# Fitting a nanobody to bacterial MsrB

The surface this nanobody covers is a patch of loops and short strands, where aromatic side chains lie among threonines, glycines and arginines. It belongs to bacterial peptide methionine sulfoxide reductase MsrB, an enzyme that repairs oxidized methionine.

The target: MTRAFLFAAALLAALPAAAQTTAKRSDADLRRALTPLQYEVTQHAATETPFRNAFWDNHRAGIYVDIVSGEPLFSSLDKFDSGTGWPSFTRPLEPTNIKQNVDRELGMVRTEVRSTHANSHLGHLFDDGPAPTGLRYCINSASLRFVPVDSLQALGYGKYAAAFKAKR

The starting nanobody: EVQLVESGGGLVQAGGSLRLFCAASGFTISDDDIAWLRQAPGKRREWVALILPDGSTLYADSVKDRFTISRDNAKNTVSLQMNSLKPEDTAIYFCARPYEGMSFLWGQGTQVTVSS

Folding the sequences together gives this model.
């Protein structure tokens, strides 16, 4: 009976483009899709090595999206060299895609930041940043995928392209 | 208690050399990443060099091939050999230990002044 092949082919064609959605994934799917470092950072709040990560010194124009969900998080327009060895931003690109957890341990107040839809650990928020916000979103590169400005339209992020047309 | 203490700073002529030292107490320096950073007057702190527990080293482009970070496990110290010094290298130099939550343990700093 050849009807089982048509059903299987229809299921494969119906698979969502999970890298372009905010759908939650199983732990098994995450372990397959992510490198060990990406998994430990996003799922278990590990901190990557400073100065030895993909984006601490990335100066290319574009946006940074969640490695799990693809949800937009930060823009190169808000990126600055913090001197700390992790990519740092003065504000989020999409504030509704960032959530904060305050941690008061060992007499210190630390603000963890996570993505809203994937709930990935991203990094920490500090109040020692530069103008205009005074804030430093200190983010693990392992939680991010970089989308260069030339790829925004093709990858479904075209709504952000206009901000780069005025850049000097 | 856990501390990092820098030493070896001073005044040196352009083209000269200087060696800085970072002594650790309260922890074993070979178990951690150790960085050198510097801060020039009126500027933000910037990274200079990093040594990892496996002995790997990384350098900022501005100091590559002129500076060498190394570790002496017997003395529980990290050092920074600075050659071909330029006036632009004038800064307070700090050693630092990165730790969880994207924080650093800092030393007090040592002044390096490079005269032209």
């Amino acid at each position: 009976m050849t009807r089982a092949f048509l059903f299987a082919a229809a299921l494969l064609a119906a698979l969502p483009a999970a890298a372009q959605t905010t759908a939650k994934r199983s732990d098994a799917d995450l372990r397959r899709a992510l490198t060990p470092l990406q998994y430990e950072v996003t799922q278990h709040a590990a901190t990557e090595t400073p100065f030895r990560n993909a984006f601490w010194d990335n100066h290319r124009a574009g946006i940074y999206v969640d490695i799990v969900s693809g949800e937009p998080l930060f823009s190169s327009l808000d990126k600055f060299d913090s001197g700390t060895g992790w990519p740092s931003f003065t504000r989020p690109l999409e504030p509704t895609n960032i959530k904060q957890n305050v941690d008061r341990e060992l007499g210190m107040v630390r603000t963890e930041v996570r993505s809203t839809h994937a709930n990935s650990h991203l990094g920490h928020l500090f109040d020692d940043g530069p103008a205009p916000t005074g804030l430093r979103y200190c983010i693990n590169s392992a939680s991010l995928r970089f989308v260069p400005v030339d790829s925004l339209q093709a990858l479904g992020y075209g709504k952000y392209a206009a901000a780069f047309k005025a850049k000097r | 208690e856990v501390q990092l203490v820098e030493s070896g700073g001073g005044l040196v002529q352009a083209g000269g050399s200087l060696r800085l030292f970072c002594a650790a107490s309260g922890f074993t320096i070979s178990d951690d990443d150790i960085a050198w950073l510097r801060q020039a007057p009126g500027k933000r702190r910037e990274w200079v060099a990093l040594i990892l527990p496996d002995g790997s080293t990384l350098y900022a482009d501005s100091v590559k091939d002129r500076f060498t970070i190394s570790r002496d496990n017997a003395k529980n110290t990290v050092s920074l050999q600075m050659n071909s010094l330029k006036p632009e290298d004038t800064a307070i130099y700090f050693c630092a230990r990165p730790y969880e939550g994207m924080s650093f343990l800092w030393g007090q700093g040592t002044q390096v002044t490079v005269s032209s």

Numbering runs sequentially along each chain, with no antibody scheme. All structures here are modeled, and every verdict on binding is a prediction drawn from them, not a measurement.

At the start, the nanobody's CDR3 loop lies against MsrB around Trp86, and CDR2 meets the target's Arg52. From the framework, Trp47 rests on MsrB's Phe51 and Trp56. Each mutant is built on the best design so far, called the reference, and compared with it.

## Phenylalanine in place of Met102

Met102, in CDR3, nestles among the target's Trp86, Gly123, Phe126, Cys138, Ile139 and Asn140. Phenylalanine here is expected to hurt.

The ring keeps most of those neighbors, losing Phe126 and adding MsrB's Thr47 and His124. A rigid ring may fit this pocket less comfortably than flexible methionine.

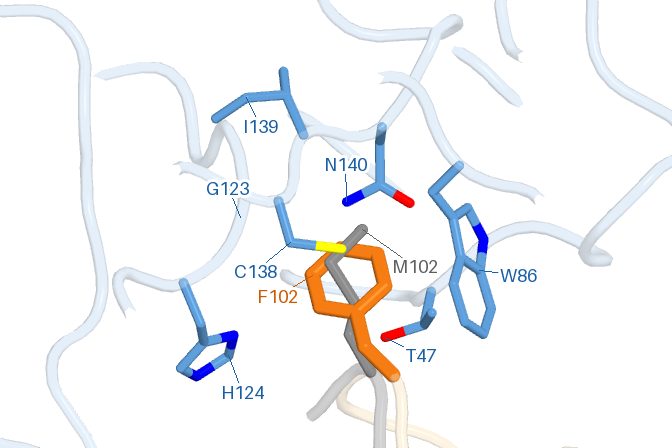
Phenylalanine (orange) replaces Met102 (gray) among target residues (blue) including Trp86, His124 and Cys138. Dashes in these pictures mark polar contacts in a single prediction; the discussion ignores those that don't recur across predictions.

## Phenylalanine in place of Tyr99

This mutation removes the hydroxyl from a CDR3 tyrosine that only grazes MsrB's Met108 and Arg110. It is expected to make little difference, and the reference stands.

The new ring has no lasting target contact, which suggests that the hydroxyl contributes little.

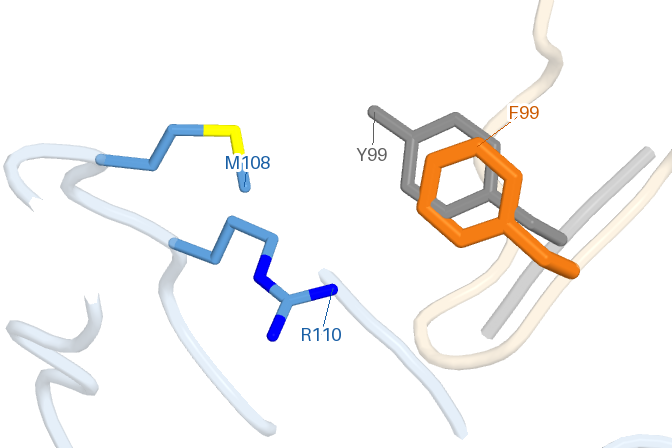
Phenylalanine replaces Tyr99, with the target's Met108 and Arg110.

## Isoleucine in place of Met102

The methionine lying against MsrB's Trp86 and Cys138 now becomes a branched residue of similar size. This is expected to hurt badly.

The mutant has no reliable placement on the target. Both replacements are hydrophobic, so the pocket probably selects for shape too.

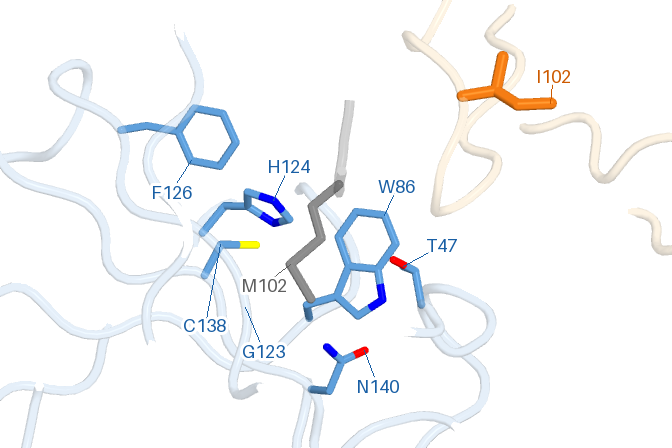
Isoleucine replaces Met102, overlaid on the reference pose near the target's Trp86, Phe126 and Cys138.

## Methionine in place of Leu50, proline in place of Phe104

CDR2's Leu50 brushes the target's Thr49 and Pro50, while CDR3's Phe104 leans on the target's Thr84 and Trp86. Together, the mutations are expected to hurt severely.

No trustworthy complex emerges. Proline removes an aromatic ring and may distort the loop, but the two effects cannot be separated.

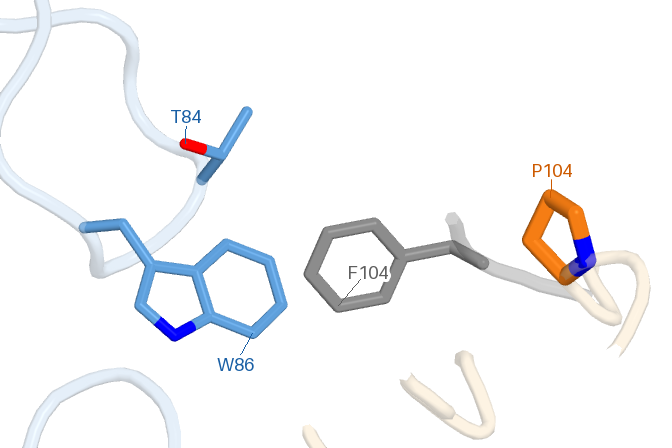
Proline replaces Phe104, overlaid on the reference pose beside MsrB's Thr84 and Trp86.

## Tryptophan in place of Glu100

Glu100 in CDR3 hydrogen-bonds through its backbone to the target's Arg110. Tryptophan is expected to hurt a great deal.

The binding mode becomes uncertain. A backbone bond could survive a substitution, so added bulk or lost negative charge may be responsible.

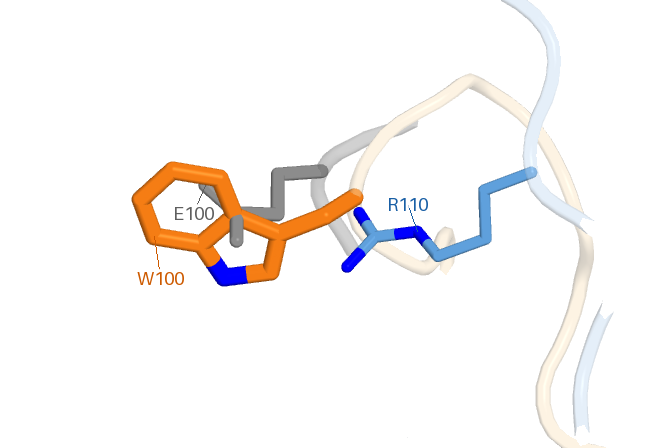
Tryptophan replaces Glu100 near the target's Arg110.

## Tryptophan in place of Gly101

Next along CDR3, Gly101 lightly touches MsrB's Thr47, Arg110, His124 and Phe126. Giving it the largest side chain is expected to hurt substantially.

This mutant cannot be placed with confidence, perhaps because the indole needs more room than the site offers.

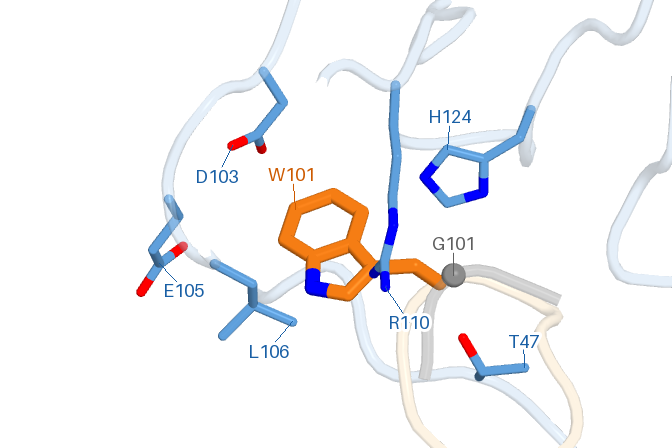
Tryptophan replaces Gly101, with target residues including Thr47, Arg110 and His124.

## Histidine in place of Leu52

The nanobody's Leu52, in CDR2, skims the target's Thr49 and Arg52. A histidine is expected to hurt.

Yet it lies against that arginine, which also gains a salt bridge from the nanobody's Asp54 and a hydrogen bond from its Ser56. These added contacts do not explain the result.

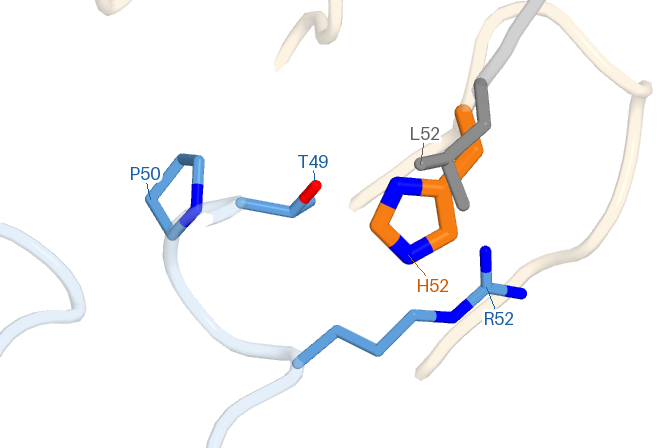
Histidine replaces Leu52 beside MsrB's Thr49, Pro50 and Arg52.

## Lysine in place of Leu58

Leu58 of CDR2 rests against the target's Arg52. Swapping in lysine is expected to hurt sharply.

There is no dependable pose to inspect, but repulsion between two positive side chains is a plausible cause.

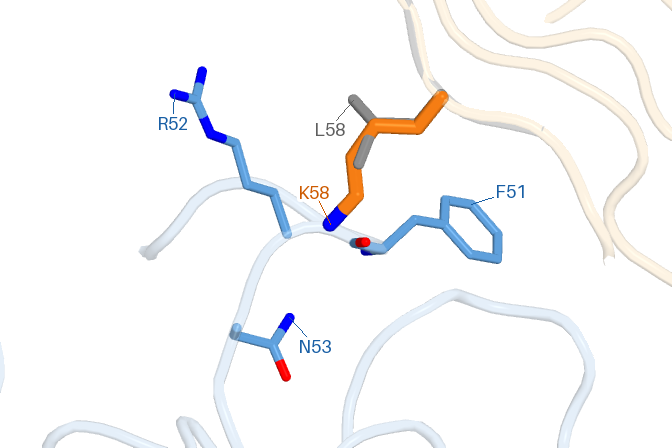
Lysine replaces Leu58, overlaid on the reference pose by MsrB's Phe51, Arg52 and Asn53.

## Glutamate in place of Asp54

In the reference, CDR2's Asp54 makes no consistent contact with MsrB. Lengthening it to glutamate is expected to leave binding about the same, so aspartate stays.

The longer acid only just reaches the target's Arg52, apparently too loosely to matter.

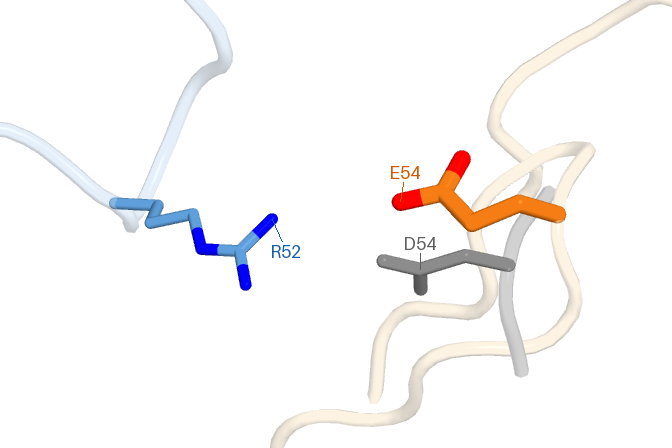
Glutamate replaces Asp54 near the target's Arg52.

## Aspartate in place of Gly101

The CDR3 glycine close to MsrB's Arg110 and His124 now receives a short acidic side chain. This is expected to help greatly, and the mutant becomes the reference.

Asp101 packs against both residues, forming a salt bridge with Arg110 and a backbone hydrogen bond to His124. Its neighbor Glu100 trades its bond to Arg110 for bonds to the target's Thr47. Given the tryptophan result, the site seems to suit a compact residue that complements the arginine's charge.

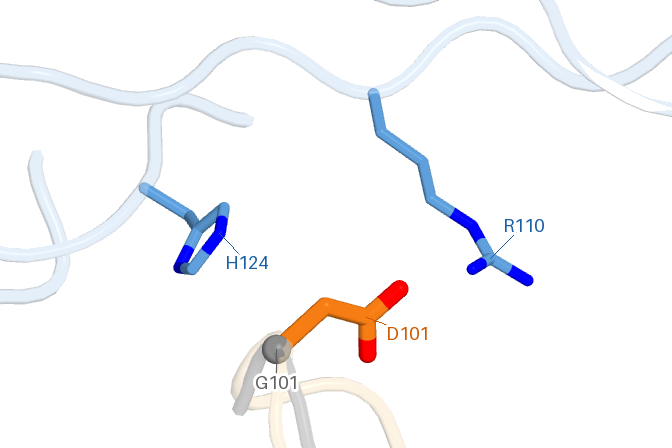
Aspartate replaces Gly101 beside the target's Arg110 and His124.

## Tyrosine in place of Ser103, histidine in place of Phe104

In CDR3, Ser103 sits against MsrB's Phe126, and Phe104 against MsrB's Thr84 and Trp86. Changing both is expected to hurt heavily.

No convincing arrangement is found. Tyrosine may crowd the interface, or histidine may be too polar for Trp86; neither is tested alone.

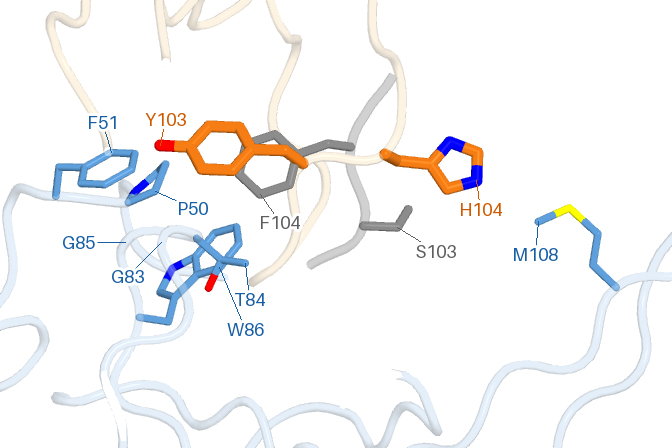
Tyrosine and histidine replace Ser103 and Phe104, overlaid on the reference pose near MsrB's Pro50, Thr84 and Trp86.

## Leucine in place of Asp33

Asp33, in CDR1, makes glancing contact with the target's Thr49 and Pro50. Leucine is expected to hurt.

It settles on Pro50, and CDR2's contacts rearrange. Meanwhile, the nanobody's Arg44 loses a hydrogen bond to MsrB's Asp81, and its Glu100 loses one to MsrB's Thr47. The new packing may be too modest to repay those losses.

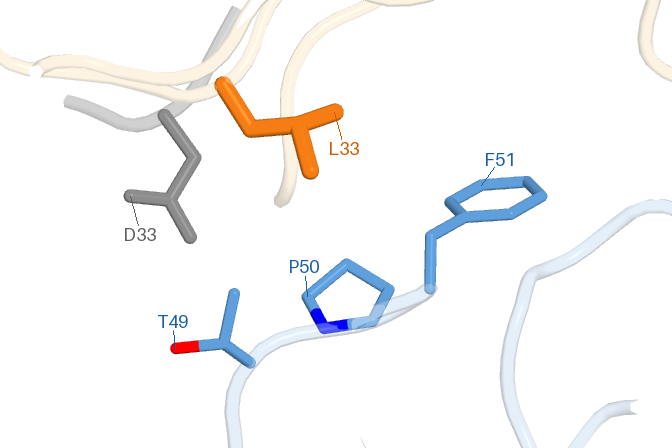
Leucine replaces Asp33 beside the target's Thr49, Pro50 and Phe51.

## Leucine in place of Asp33, phenylalanine in place of Leu52

The same CDR1 mutation now comes with one in CDR2, where Leu52 has only faint contact with MsrB's Thr49 and Arg52. The pair is expected to help, and both join Asp101 in the reference.

Phe52 spreads across the target's Thr49, Phe51 and Arg52, while Leu33 hardly touches MsrB. Since Leu33 alone fares worse, phenylalanine makes the difference in this background. The nanobody's Asp54 and Ser56 bond to the target's Arg52, but they also do so in the histidine mutant, so broader nonpolar packing is the likelier explanation.

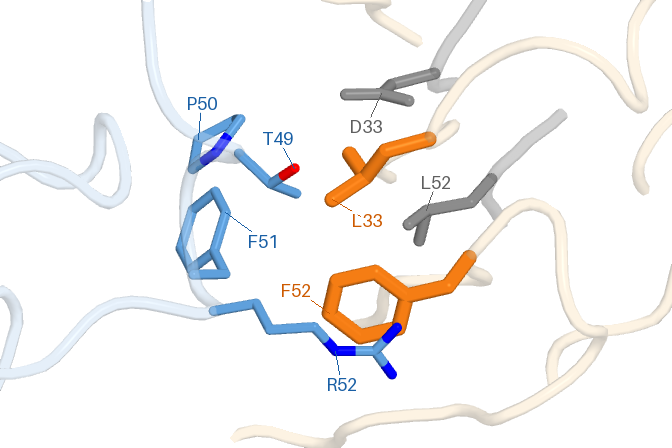
Leucine and phenylalanine replace Asp33 and Leu52 along MsrB's Thr49, Pro50, Phe51 and Arg52.

## Arginine in place of Leu50, asparagine in place of Met102

The nanobody's Leu50 now lies on MsrB's Phe51, and its Met102 still occupies the Trp86 pocket. Making both polar is expected to hurt considerably.

Arg50 keeps the Phe51 contact. Asn102 hydrogen-bonds to the target's His124 and Asn140 but loses touch with Thr47, Gly123 and Ile139. Those bonds may be a poor exchange for hydrophobic packing, though the arginine could share the blame.

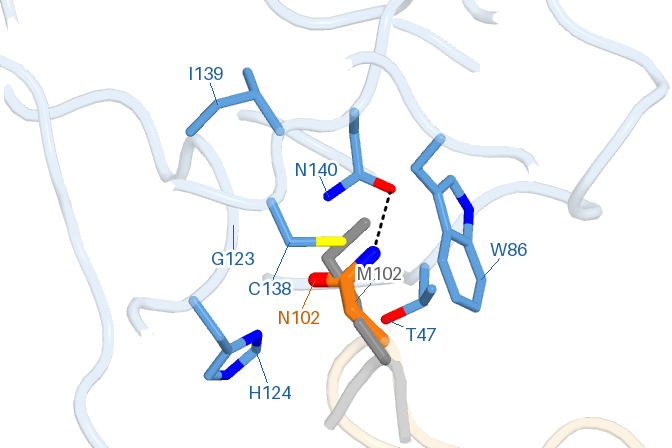
Asparagine replaces Met102 among target residues including Trp86, His124 and Asn140.

## Tyrosine in place of Phe52, valine in place of Pro98

CDR2's Phe52 covers the target's Thr49, Phe51 and Arg52, and CDR3's Pro98 meets the target's Pro50. This combination is expected to hurt markedly.

The nanobody shifts: Tyr52 packs against and hydrogen-bonds to MsrB's Thr49, Val98 meets MsrB's Trp86, and the polar bonds to Arg52 disappear. Either the new hydroxyl or a loop loosened by losing proline could drive the move.

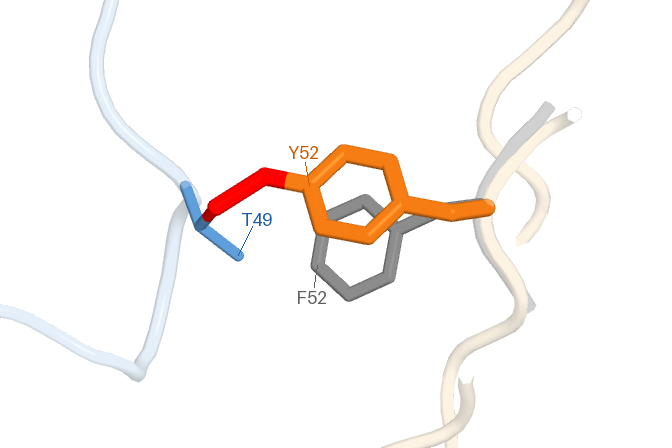
Tyrosine replaces Phe52 near MsrB's Thr49, with the reference overlaid on the new pose.

## What MsrB wants from a binder

The best design carries Leu33, Phe52 and Asp101. Its interface is confidently modeled, and it is predicted to bind far better than the starting nanobody.

Its sequence: EVQLVESGGGLVQAGGSLRLFCAASGFTISDDLIAWLRQAPGKRREWVALIFPDGSTLYADSVKDRFTISRDNAKNTVSLQMNSLKPEDTAIYFCARPYEDMSFLWGQGTQVTVSS

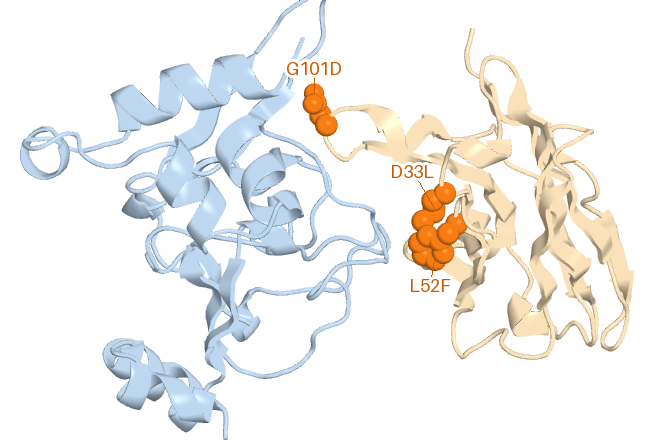
The final complex shows MsrB in pale blue and the nanobody in pale orange, with mutated side chains as orange spheres.

In CDR3, the predictions favor a short acid at position 101 to pair with the target's Arg110, and a slender, flexible methionine at 102 for the pocket around the target's Trp86 and Cys138. The nanobody's Pro98 and Phe104 supply flanking packing and look worth keeping, although they are changed only in double mutants.

In CDR2, they favor a nonpolar ring at position 52, with Asp54 and Ser56 engaging MsrB's Arg52. The nanobody's Trp47, Leu50 and Leu58 cover the patch formed by MsrB's Phe51 and Trp56. Leu33 comes along without evidence of a benefit of its own.

The predictions argue against branched or aromatic replacements for the binder's Met102, tryptophan at 100 or 101, and positive charge at 58. Extra hydrogen bonds alone are a poor guide, because the favored side chains match both the shape and the chemistry of the surface they cover.